User: A tryptophan in a loop, with a phenylalanine and several methionines nearby, marks this site on a bacterial ArsR-family transcriptional regulator. I have a 66-residue minibinder for it.

Target: MRPDGPRHSYELYIRASAGAVWAVLTDDAKTPLYQHFNMRSQSEFRVGGAVSWLMGEMTAVAGVIEEFVPPARMVMRFRALWSPEVAADKPSRVTWELTPLAENACRLRLIHDDFGGETATAATVTDGWPEALSRLKTLVETGEPFFLPARG

Starting binder: MKEYLPYFTEEEKADLKANKDILREAKKAGKSEEWAERAKPLPSKYFLYRFAAENADEFLKALEEE

How do they meet?

Model: All structures and binding outcomes here are computed, not measured. The binder's first helix lies against target Phe37, Asn38 and the stretch around Pro149. Its fourth covers target Met55, Met58, Trp82 and Pro84.

User: Would F47Q/L48K bind less well than the starting design?

Model: Yes, less well, by prediction. In the fourth helix, binder Phe47 rests on target Met55, Met58 and Trp82, and binder Leu48 on target Phe37 and Met55. The variant has no reliable placement. Polar groups probably suit this greasy patch poorly, though neither change is isolated.

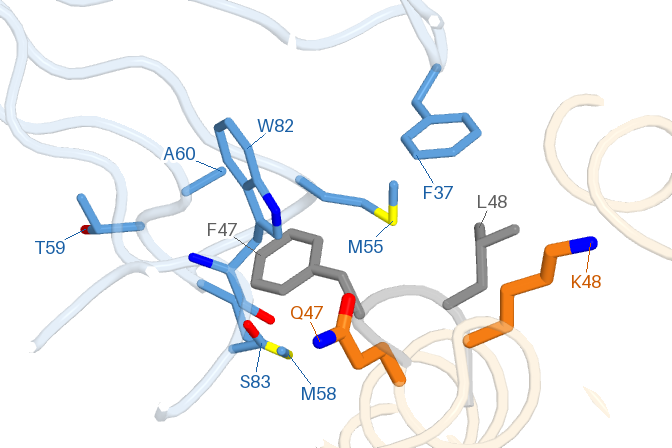
F47Q/L48K overlaid on the earlier pose near target Phe37, Met55 and Trp82, with old side chains gray, new ones orange and target residues blue. These views use one predicted model apiece and draw its polar contacts as dashes; only those that persist from model to model count as bonds in the text.

User: Does E3P raise, lower or preserve binding?

Model: It lowers predicted binding. Binder Glu3 only grazes target Asn38 and Phe147, yet the pose becomes uncertain. Proline may disturb the backbone of the first helix.

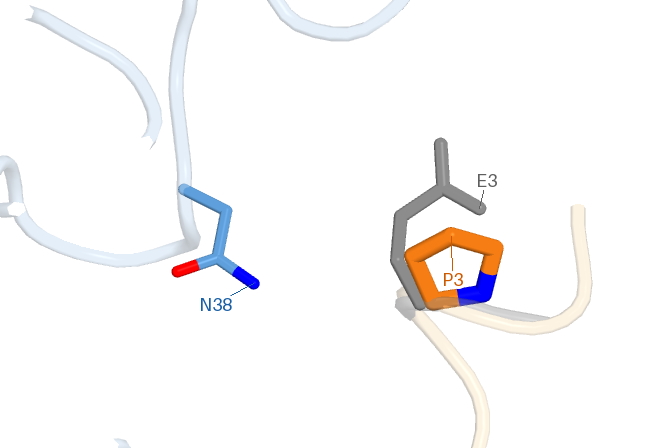
E3P overlaid on the earlier pose beside target Asn38.

User: Would one anticipate weaker binding from T9N/F47E?

Model: Yes, weaker binding is expected, with no dependable pose. Binder Thr9, in a loop, just brushes the target's tail. Replacing binder Phe47 would put a charge among the target methionines, which seems the likelier cause.

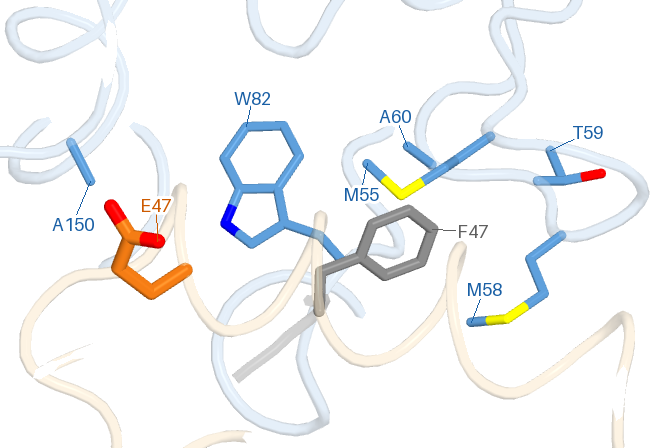
F47E overlaid on the earlier pose near target Met55, Met58 and Trp82.

User: Is F8M likely to hurt the interaction?

Model: Yes, it is predicted to hurt. Binder Phe8, in the same loop, hardly reaches target Ala150, so its contacts don't explain why the pose turns uncertain.

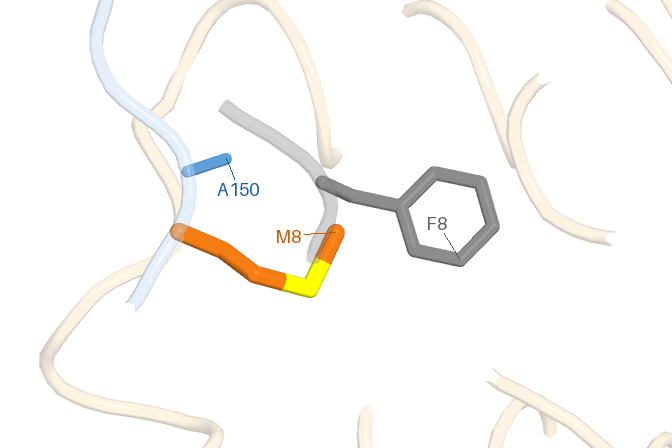
F8M overlaid on the earlier pose beside target Ala150.

User: Would Y7F/F47M bind less well?

Model: No, it is predicted to bind better and becomes the best design so far. Binder Phe7 gives up the tyrosine's hydrogen bonds to target Phe37 and Asn38 but lies against both. Binder Met47 keeps target Met55, Met58 and Trp82, leaves Thr59 and Ala60, and adds Phe37 and Met39. Binder Lys40 gains a salt bridge to target Glu85. A flexible nonpolar chain may fit this patch well, but the changes share the credit.

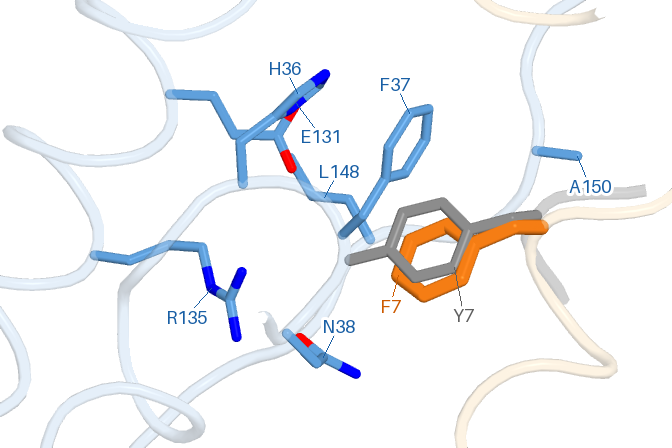
Y7F beside target His36, Phe37 and Asn38.

User: What does P6I/E33V/E54D do to binding?

Model: It lowers predicted binding sharply, leaving no trustworthy pose. Beforehand, binder Pro6 makes a backbone hydrogen bond with target Ala150, while binder Glu33 touches target Pro84 and binder Glu54 touches target Met58. Three separate contacts are altered, so the cause is unclear.

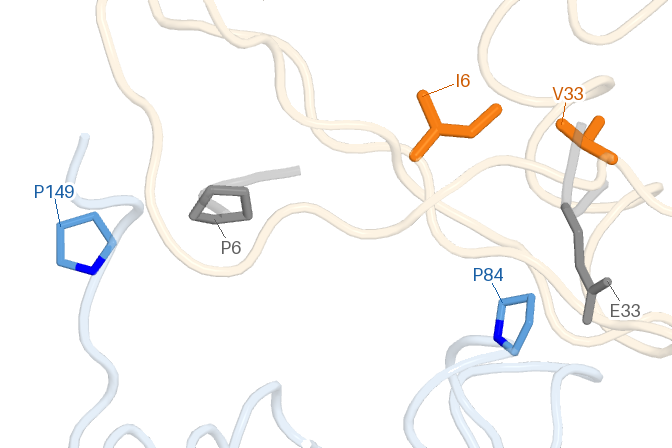
P6I and E33V overlaid on the earlier pose near target Pro149 and Pro84.

User: Should I expect weaker binding from Y46F?

Model: Yes, weaker binding is expected. Binder Tyr46, in the fourth helix, lies on target Trp82, Ser83 and Pro84. Only a hydroxyl goes, and no hydrogen bond to the target accounts for the now doubtful pose.

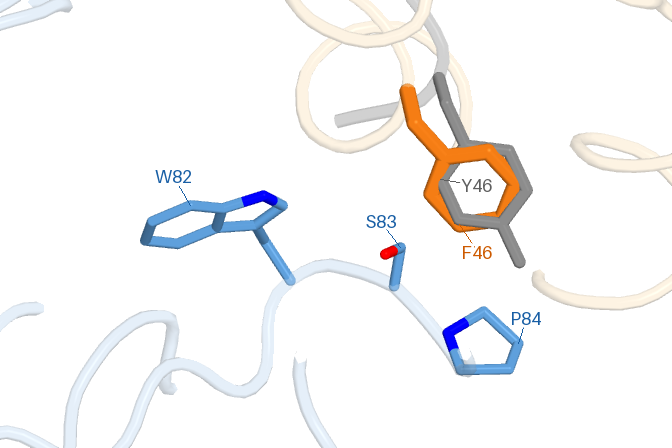
Y46F beside target Trp82, Ser83 and Pro84.

User: Is E3P likely to hurt on the current background?

Model: Yes, severely, according to the prediction. Binder Glu3 only skims target Asn38, and again the pose is unreliable with proline, which suggests a backbone effect.

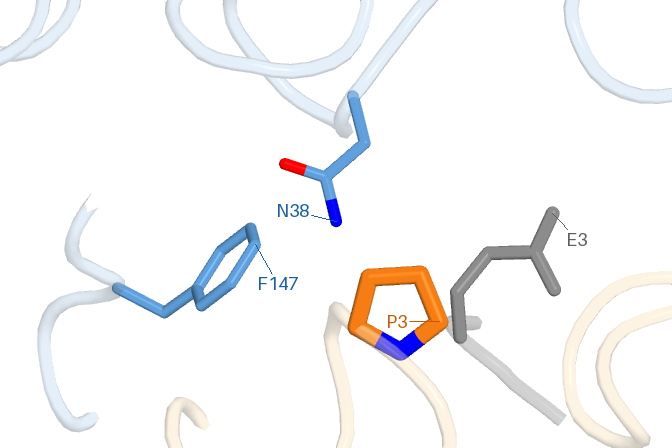
E3P near target Asn38 and Phe147.

User: Would S44E/Y46F/F51M/E54T bind less well than the best design so far?

Model: No, it is predicted to bind better, and all four fourth-helix changes carry forward. Binder Glu44 loses the serine's contact with target Phe37, and binder Phe46 keeps target Ser83 and Pro84 but not Trp82. Binder Met51 stays on target Met55 and Met58. Binder Thr54 adds target Glu57 to its Met58 contact, perhaps helped by shedding a negative charge. The Glu85 salt bridge disappears. Y46F fared worse alone, so its effect may depend on its companions, or be outweighed by them.

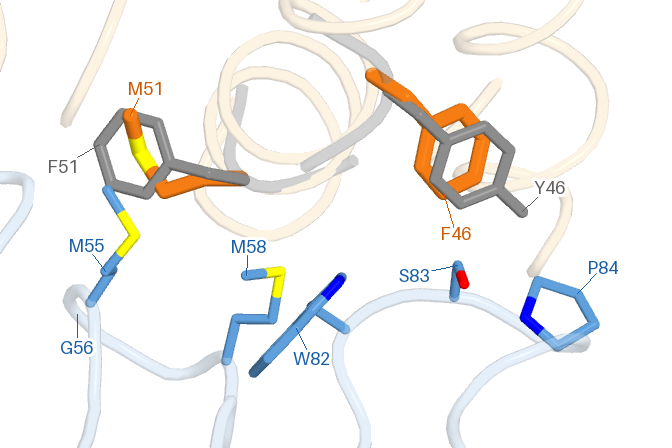
Y46F and F51M near target Met55, Met58, Trp82 and Pro84.

User: Does L42N raise, lower or preserve binding?

Model: It raises predicted binding and is kept. This binder loop position merely shifts from grazing target Gly152 to grazing Arg151, so the benefit is probably indirect. Binder Lys40 regains target Glu85, binder Glu44 reaches target Phe37, and binder Tyr4 hydrogen-bonds to the backbone of target Gly56.

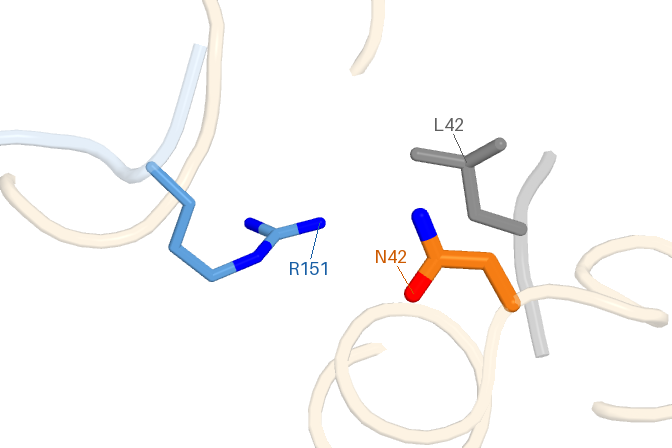
L42N beside target Arg151, with the old binder overlaid on the new pose.

User: Would one anticipate weaker binding from E3H/F46W?

Model: Yes, much weaker binding is expected. Binder His3 retains the backbone hydrogen bond to target Asn38, and binder Trp46 still meets target Ser83 and Pro84. However, binder Glu33 loses target Pro84, binder Lys40 loses target Glu85, and binder Thr9 loses target Gly152. The larger ring may crowd its neighbours, though histidine could contribute.

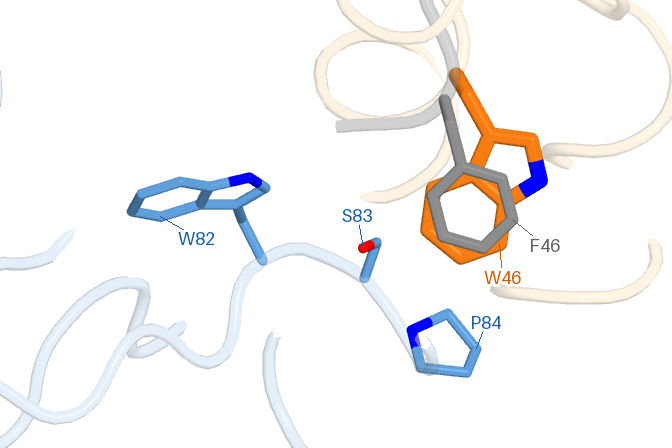
F46W beside target Trp82, Ser83 and Pro84.

User: Is K20R likely to hurt?

Model: No, predicted binding stays about the same, and the change isn't adopted. Neither side chain at this spot in the binder's second helix touches the target consistently.

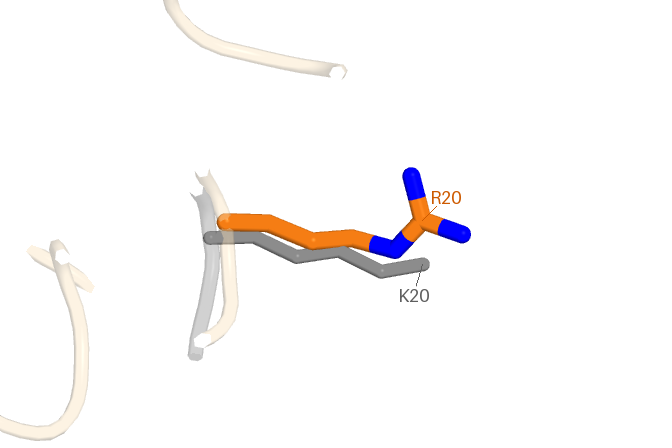
K20R, with no target residue close enough to draw.

User: Would K20R/E33Q/W35F bind less well?

Model: No, it is predicted to bind better, making it the best design so far. Binder Arg20 and Phe35, like their predecessors, make no lasting target contact, and binder Gln33, in the third helix, stays on target Pro84. Binder Lys27 gains a salt bridge to target Glu57, while the Gly56 bond and Met39 contact go. K20R alone was neutral, which points toward the other changes. Removing a negative charge near target Glu85 might help.

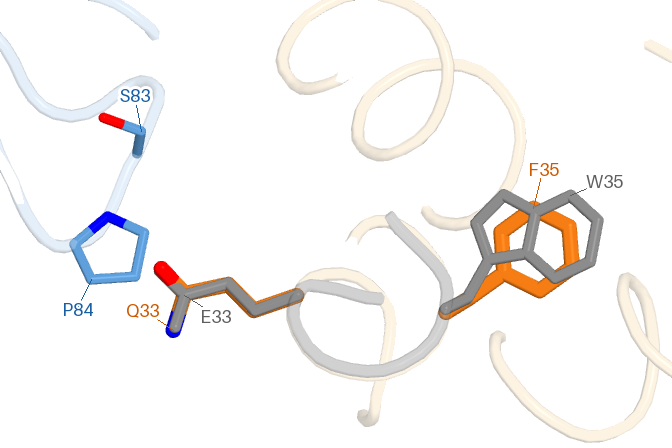
E33Q and W35F near target Ser83 and Pro84.

User: What does E12F/E44M/F46L/M47Q do to binding?

Model: It greatly lowers predicted binding, and the candidate finds no convincing pose. It removes binder Glu12 and Glu44, both salt-bridged to target Arg151, and the ring over target Pro84. It also puts a polar group where binder Met47 meets target Phe37, Met55 and Trp82. Any of these could matter.

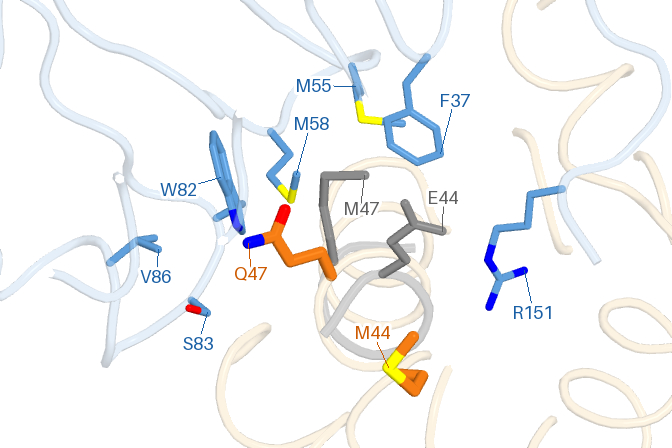
M47Q and E44M overlaid on the earlier pose near target Phe37, Trp82 and Arg151.

User: Should I expect weaker binding from Y4D/P6M/F46L/M51R?

Model: Yes, far weaker binding is expected, with no credible placement. Binder Tyr4 and Met51 both cover target Met55, where charges probably fit badly. Binder Pro6, against target Pro149, and binder Phe46, against target Pro84, also go, so blame can't be assigned.

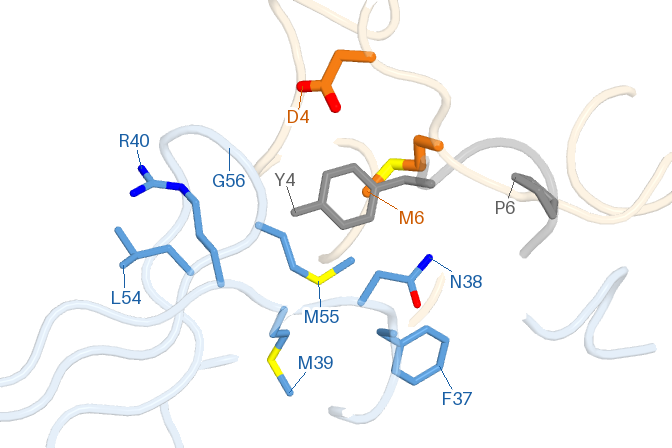
Y4D and P6M overlaid on the earlier pose near target Phe37, Asn38 and Met55.

User: Is F8M likely to hurt on this background?

Model: No, predicted binding is about the same this time, and the change isn't kept. Either side chain only brushes target Arg151. Binder Pro6 and Phe7 gain target Phe147 and the Gly56 bond returns, but the Glu57 salt bridge is lost.

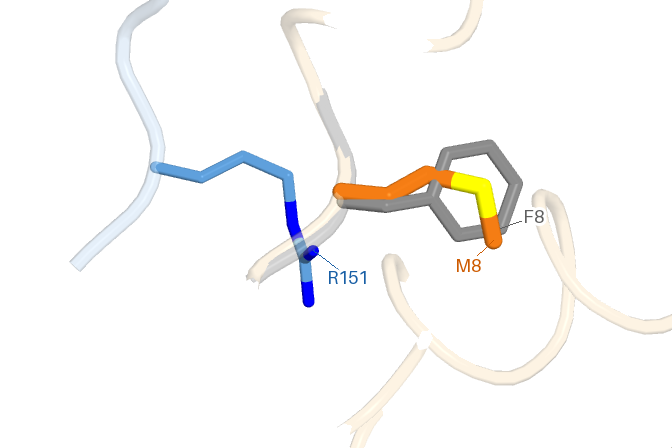
F8M beside target Arg151.

User: Which design is best overall?

Model: The one that adds K20R/E33Q/W35F to the earlier retained changes. It is predicted to bind far better than the start, with a confidently modelled interface.

Its sequence: MKEYLPFFTEEEKADLKANRDILREAKKAGKSQEFAERAKPNPEKFMLYRMAATNADEFLKALEEE

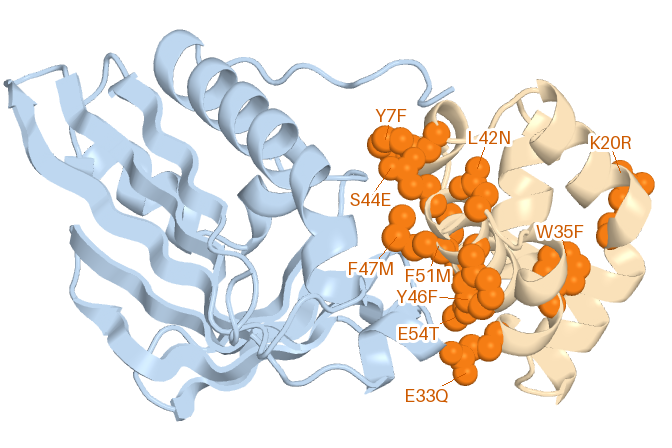
The final complex, with the target pale blue, the binder pale orange and side chains that differ from the start as orange spheres.

User: What does this target want from a binder?

Model: The predictions favor nonpolar cover for target Phe37, Met55, Met58 and Trp82, supplied by binder Tyr4, Phe7, Met47, Leu48 and Met51. They also favor a phenylalanine or tyrosine ring at binder position 46 over target Pro84, and binder Pro6 against target Pro149, with its backbone bonded to Ala150.

Around that core, the favored design pairs opposite charges: binder Glu12 and Glu44 with target Arg151, binder Lys27 with target Glu57, and binder Lys40 with target Glu85.

The clearest thing to avoid is proline at binder position 3. Polar or charged replacements at binder positions 4, 47, 48 and 51, and tryptophan or leucine at 46, also look unfavorable, though each appears only alongside other changes.